Designing a minibinder against thioredoxin

The target is thioredoxin, a small protein that reduces disulfide bonds in other proteins. Its sequence is: MATIEVNEQNFQETIQKDGIVLVDCWASWCGPCRAFGPTFEKASEDHPDAVFGKLDTEANQGLAAALQIQSIPTLMIFRDQILVYREAGALPAPALENLIQQVKGLDMDDVRRQVAAQQENN

The site spans helices, strands and loops, mixing hydrophobic side chains with many glutamines. The binder has 71 residues and starts as: GEISFEEAFEDFRRASEEGGPDEAFREFLRLFRRRYERLRASGLGNALVRENALIFYVQALLEYRRRRRAQ

A model of the two together, with the target as the first chain:
Amino acid sequence: MATIEVNEQNFQETIQKDGIVLVDCWASWCGPCRAFGPTFEKASEDHPDAVFGKLDTEANQGLAAALQIQSIPTLMIFRDQILVYREAGALPAPALENLIQQVKGLDMDDVRRQVAAQQENN
Amino acid sequence: GEISFEEAFEDFRRASEEGGPDEAFREFLRLFRRRYERLRASGLGNALVRENALIFYVQALLEYRRRRRAQ
């Protein structure tokens, strides 16, 4: 399964999909980003049940700034509309696969409780 | 207690839809900044909570820009 383009127009609808959405934030001038691209693409073929999006930070500078992306590549992973992973740096293929399996194994009821905890007494 | 970041985002969407995107976004930012600053200052919020608050901010910003253009 090929990756999709993520941009200012489709970012919201993309991350609101059920299941797992991965977003690779990159730029053409970034050597490590270009090296990570094939790894990300291959993973998209191995996980057709997930959405693999590529966000070109040069083409989407306003969105990148709003997301506070300070270094690239940056990988974000959403599960069921919740951001569950965000780190800068390229991952080798085994690490990306392991990360995807960890995300698939999350207890999302517990994750939702953690996110909601900021609603407690102030 | 206070409304959640998700509830604040939904309030923004409703108010913006009713024809006041500038005012709706200003009110959202006021609530967002207050809660976000407290999360950072308290040291109790974890990265998961802070990052997801940021995602609501980004969604509100993108929707605000879209609605402004539709006006």

The binder engages mainly through helix 3, which lies against target F11, I15, A66, L67, F78, L83 and V115 and makes polar contacts with target Q16, R86 and the L83 backbone. All structures and binding effects here come from computation, not experiment. Every mutation is in the binder, and each mutant is built on and compared with the template, the best design so far.

Problem: Is mutating L to I at position 48 and E to A at position 63 predicted to reduce affinity for the target?

Solution: Yes, predicted affinity drops sharply. In the template, L48 rests on target V115 and E63 grazes target Q12, but the mutant has no reliable docked structure. Isoleucine branches near the backbone and may fit this helix poorly, though either mutation could be responsible.

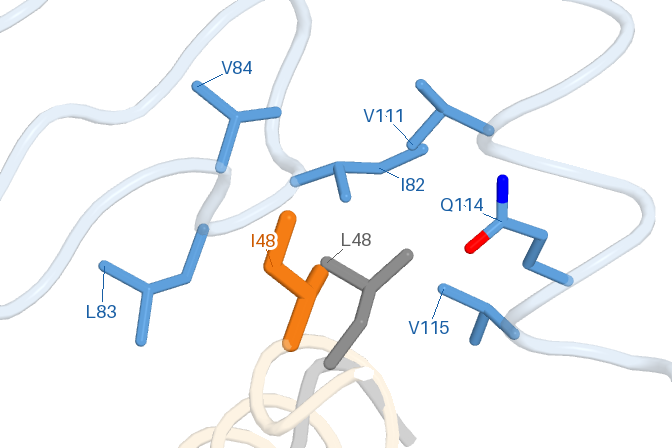
L to I at position 48 near target L83, Q114 and V115, with the old side chain gray, the new one orange and target residues blue. In every panel, a dashed line is a polar contact in that particular model; the discussion ignores those that don't recur across predictions.

Problem: Evaluate L to I at position 54 with Q to M at position 59: better, worse or equivalent predicted binder?

Solution: A better predicted binder, and both mutations enter the template. Position 54 keeps its contacts with target L67 and Q68. Position 59 still lies against target Q12 and I15, but trades a hydrogen bond to target Q16 for packing. Flexible, nonpolar methionine may suit that partly hydrophobic patch, although neither mutation is tested alone.

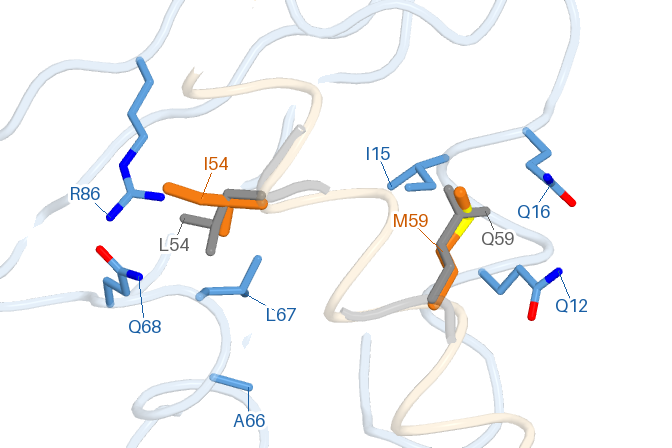
L to I at position 54 and Q to M at position 59, with target Q12, I15, Q16, L67 and Q68.

Problem: What does V to I at position 49 with E to N at position 51 do to predicted binding?

Solution: It greatly weakens predicted binding. The template's V49 sits against target V115 and Q118, while its E51 forms a salt bridge with target R86. The mutant's placement is uncertain. Neutral asparagine cannot keep the charge pairing, and isoleucine may crowd its neighbors.

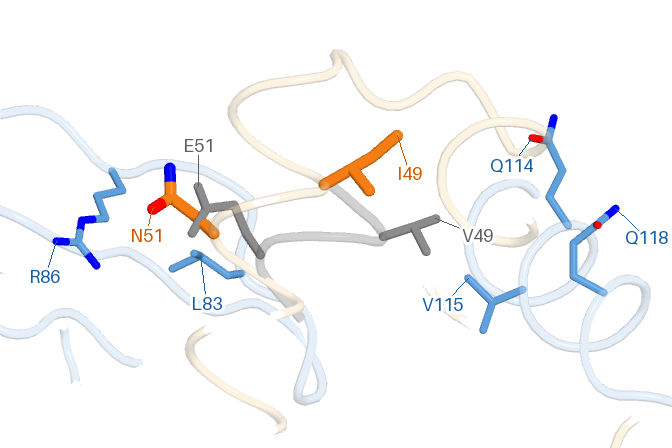
V to I at position 49 and E to N at position 51, with target R86, V115 and Q118.

Problem: Can the mutant with L to F at position 61 be expected to out-bind the template?

Solution: No, it is predicted to fall far short. Binder L61, in helix 3, only brushes target A66, yet phenylalanine leaves no convincing complex. There may be too little room for a rigid ring.

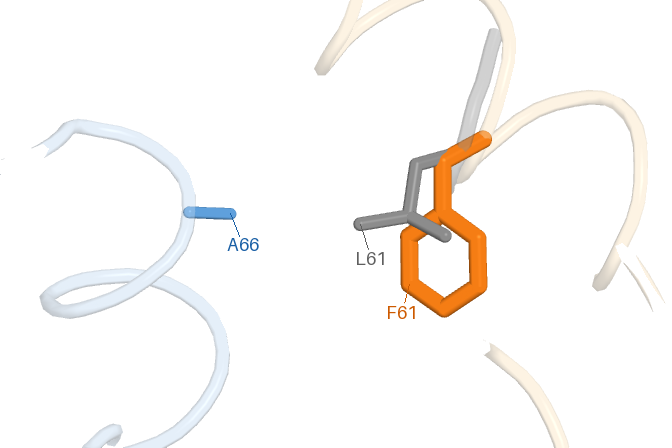
L to F at position 61, beside target A66.

Problem: Does I to L at position 3 reduce predicted affinity?

Solution: No, predicted affinity stays about the same, and the template keeps I3. Neither side chain holds a steady target contact from this loop, which probably explains the tolerance.

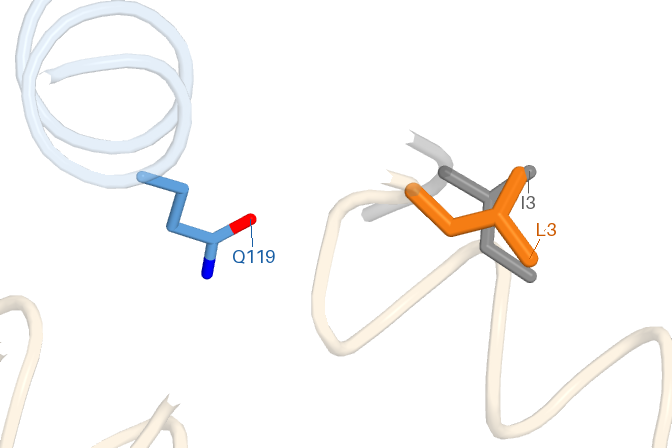
I to L at position 3, with target Q119.

Problem: Evaluate L to H at position 62: better, worse or equivalent predicted binder?

Solution: A much worse predicted binder. From helix 3, L62 nestles against target E8 and F11, whereas the mutant cannot be placed reliably. A polar ring is probably a poor substitute for leucine against the target's phenylalanine.

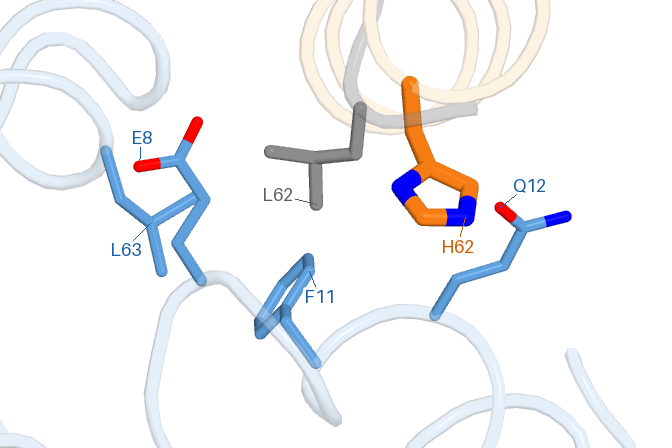
L to H at position 62, with target E8, F11, Q12 and L63.

Problem: What does F to Y at position 9 with L to M at position 44 do to predicted binding?

Solution: It severely weakens predicted binding, leaving no dependable complex. Binder F9, in helix 1, only skims target Q12, and the binder's loop residue L44 has no lasting target contact. These contacts do not explain the loss.

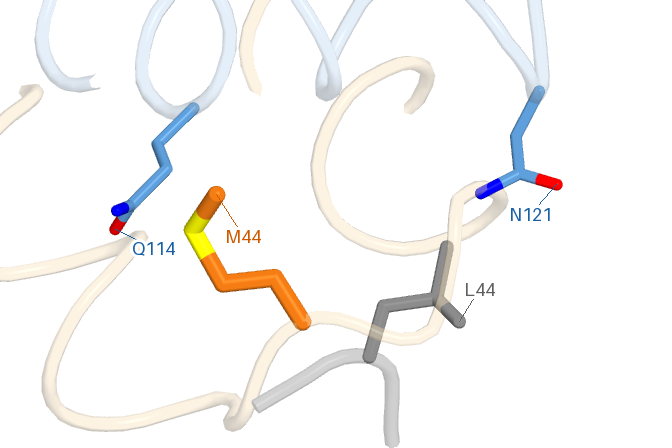
L to M at position 44, overlaid on the template's pose, with target Q114 and N121.

Problem: Can the mutant with R to H at position 35 and L to W at position 62 be expected to out-bind the template?

Solution: No, its predicted binding is far weaker. Position 35, in helix 2, loses its contact with target Q119, which binder S4 now meets. Binder W62 keeps target E8 but leaves F11 for G62, L63 and A66. Losing target F11 may matter, though the two mutations cannot be separated.

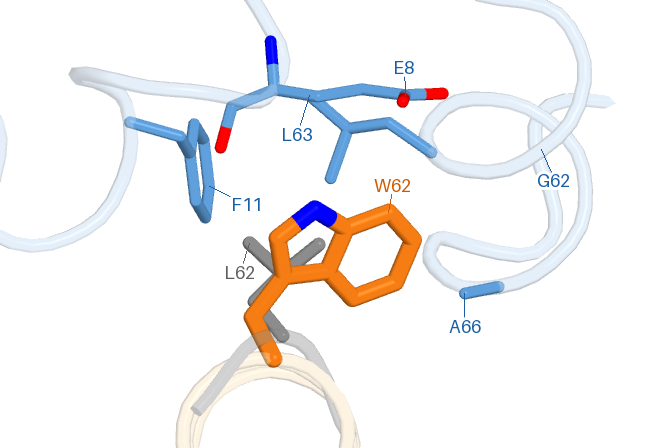
L to W at position 62, with target E8, F11, G62, L63 and A66.

Problem: Does R to L at position 35 with N to W at position 52 reduce predicted affinity?

Solution: Yes, predicted affinity falls steeply. Position 35 again loses target Q119. Binder N52 hydrogen-bonds to the target's L83 backbone, whereas tryptophan bonds to the target's Q81 backbone and lies against I82, L83 and V115. Binder L48 shifts onto target L83, V84 and Y85, binder L48 and V49 both lose target V115, and binder I55 loses target L83. The bulky ring may be displacing helix 3.

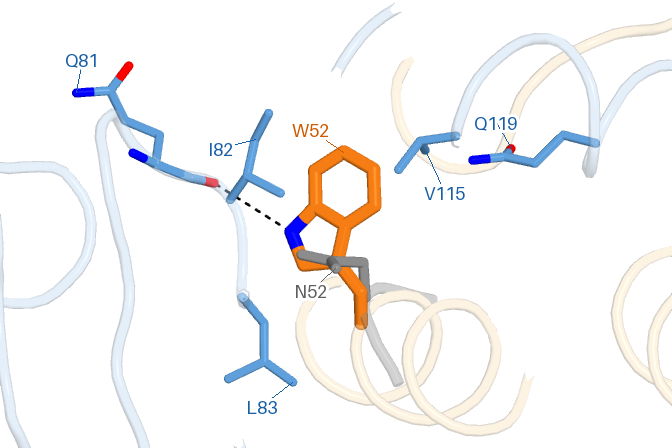
N to W at position 52, with target Q81, I82, L83 and V115.

Problem: Evaluate S to H at position 4 with N to L at position 52: better, worse or equivalent predicted binder?

Solution: A far worse predicted binder, with no trustworthy placement. The binder's loop residue S4 hardly reaches target Q119, so suspicion falls on position 52. Leucine is about asparagine's size, but its side chain cannot hydrogen-bond to the target's L83 backbone.

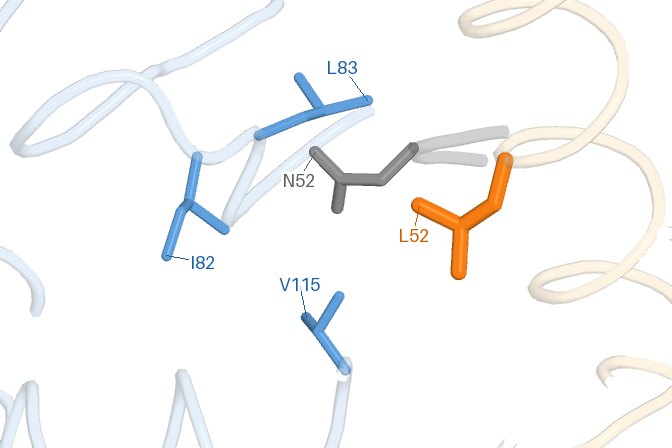
N to L at position 52, overlaid on the template's pose, with target I82, L83 and V115.

Problem: What does F to T at position 5 with R to H at position 66 do to predicted binding?

Solution: It weakens predicted binding greatly, and the docking becomes uncertain. Binder F5, in helix 1, grazes target Q119, while binder R66, in helix 3, hydrogen-bonds to target Q12. Histidine may be too short for that bond, or threonine may loosen the binder's own fold.

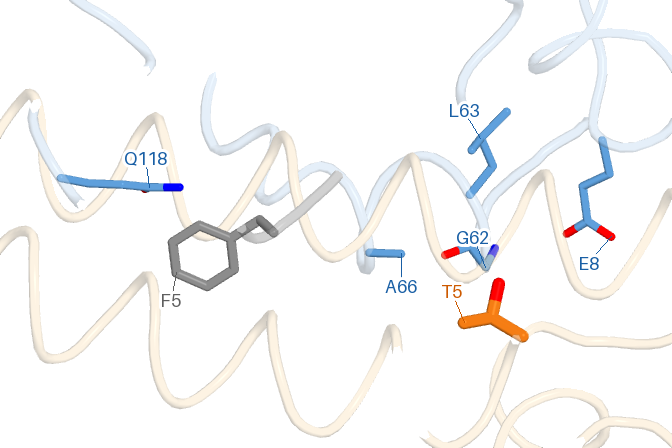
F to T at position 5, overlaid on the template's pose, with target E8, L63, A66 and Q118.

Problem: Can the mutant with E to V at position 51 and L to Y at position 62 be expected to out-bind the template?

Solution: No, it falls far short in prediction, with no credible complex. Valine cannot form the salt bridge to target R86, and tyrosine puts a large ring where leucine meets target E8 and F11. Either could account for the loss.

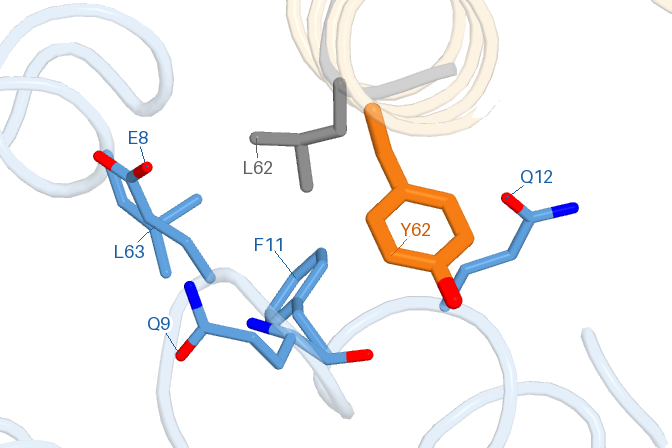
L to Y at position 62, overlaid on the template's pose, with target E8, F11 and Q12.

Problem: Does S to L at position 4 with I to F at position 55 reduce predicted affinity?

Solution: Yes, predicted affinity is much lower, and the mutant's position is unresolved. Binder S4 only brushes target Q119, but binder I55 fits against target F78 and L83. Phenylalanine, although hydrophobic, may be too bulky there.

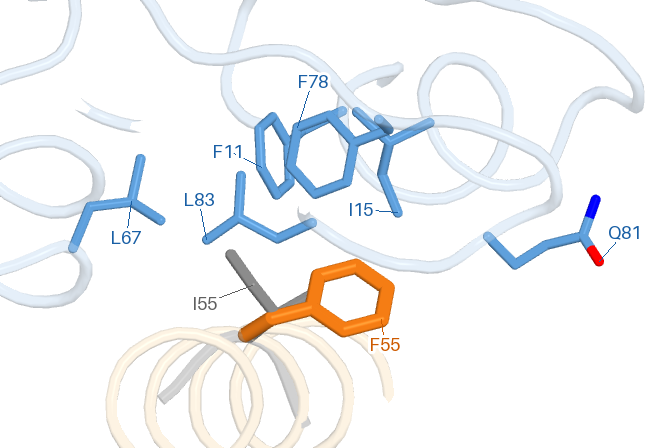
I to F at position 55, with target F11, L67, F78 and L83.

Problem: Evaluate I to Y at position 55: better, worse or equivalent predicted binder?

Solution: A much worse predicted binder. Replacing the isoleucine that meets target F78 and L83 is enough by itself to leave no reliable complex. Together with the phenylalanine mutant, this suggests that aromatic rings fit poorly here.

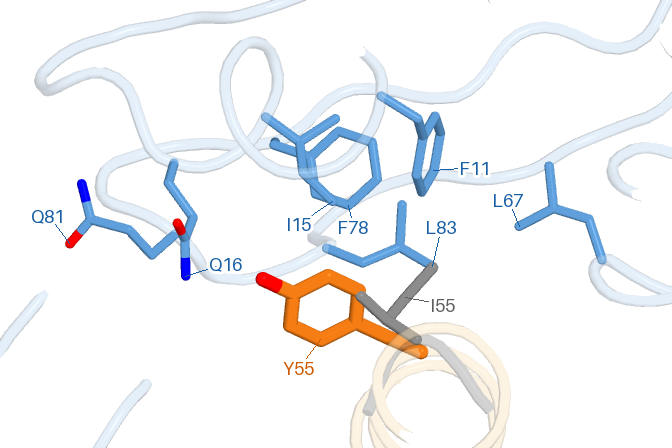
I to Y at position 55, with target I15, L67, F78 and L83.

Problem: What does N to I at position 52 with E to T at position 63 do to predicted binding?

Solution: It sharply weakens predicted binding, and no clear binding mode emerges. Isoleucine cannot reproduce asparagine's hydrogen bond to the target's L83 backbone. Binder E63 scarcely meets target Q12, though threonine could destabilize helix 3.

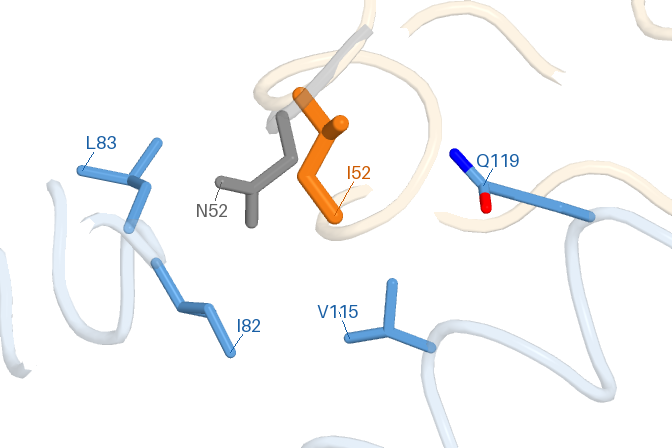
N to I at position 52, with target I82, L83 and V115.

Problem: Can the mutant with N to T at position 46 be expected to out-bind the template?

Solution: No, it is predicted to fall far short and cannot be docked convincingly. The faint contact between binder N46 and target Q114 does not explain this. Asparagine may allow a loop shape that threonine resists.

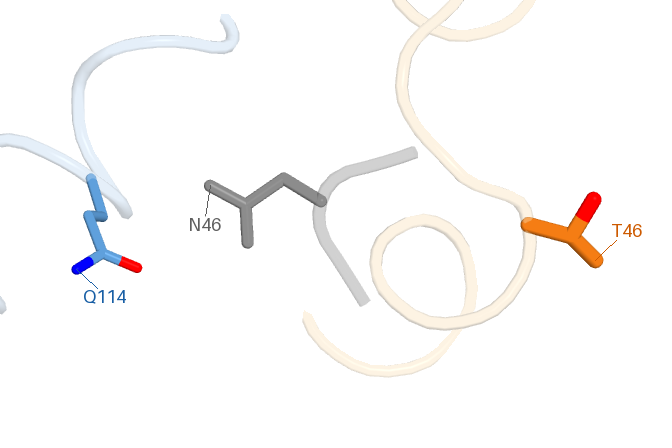
N to T at position 46, overlaid on the template's pose, with target Q114.

Problem: Does L to K at position 44 reduce predicted affinity?

Solution: No, it raises predicted affinity, and K44 enters the template. Neither side chain contacts the target steadily. Elsewhere, binder L39 gains packing and S42 a hydrogen bond with target N122, while binder L48 reaches target Q114. Lysine may suit a water-exposed loop and help its neighbors settle, an indirect effect.

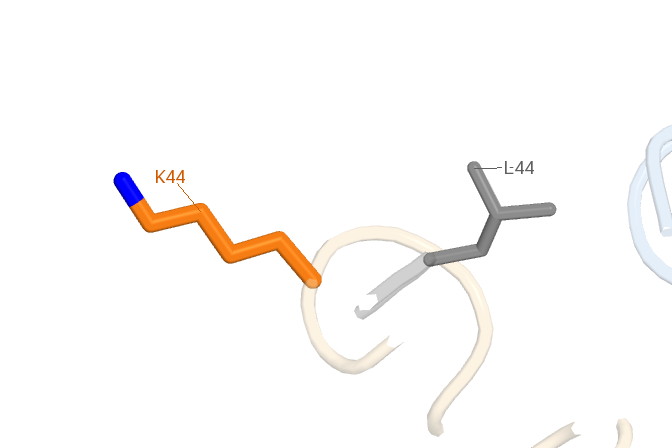
L to K at position 44, with the two binders superimposed and no target residue near enough to draw.

The best design carries L to K at position 44, L to I at position 54 and Q to M at position 59. Its interface is modelled with confidence, and it is predicted to bind far better than the starting design. Its sequence is: GEISFEEAFEDFRRASEEGGPDEAFREFLRLFRRRYERLRASGKGNALVRENAIIFYVMALLEYRRRRRAQ

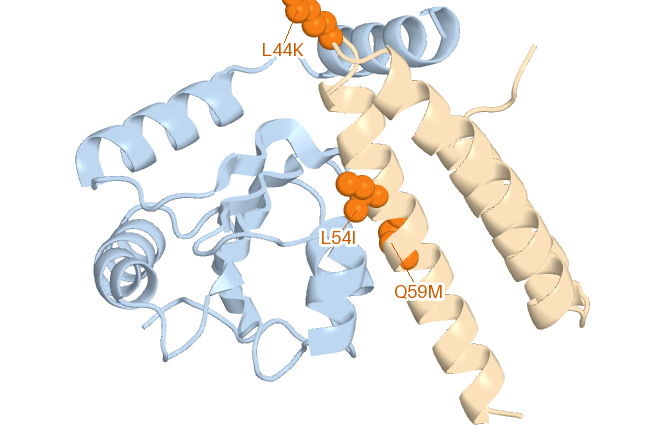
The whole final complex, with the target pale blue, the binder pale orange and the mutated side chains as orange spheres.

The predictions favor a helix 3 lined with aliphatic side chains: L48 and V49 against target V115, I54 against target L67 and Q68, I55 against target F78 and L83, and V58 and L62 against target F11. Methionine at position 59, over target Q12, I15 and Q16, is favored jointly with isoleucine at position 54. In the preceding loop, lysine beats leucine at position 44 and asparagine beats threonine at position 46.

They also favor keeping the binder's polar contacts: E51 with target R86, N52 with the target's L83 backbone, and R66 with target Q12. That evidence is less direct, because these positions change only in double mutants. What the predictions most clearly advise against is a ring in place of isoleucine or leucine at binder positions 55, 61 and 62.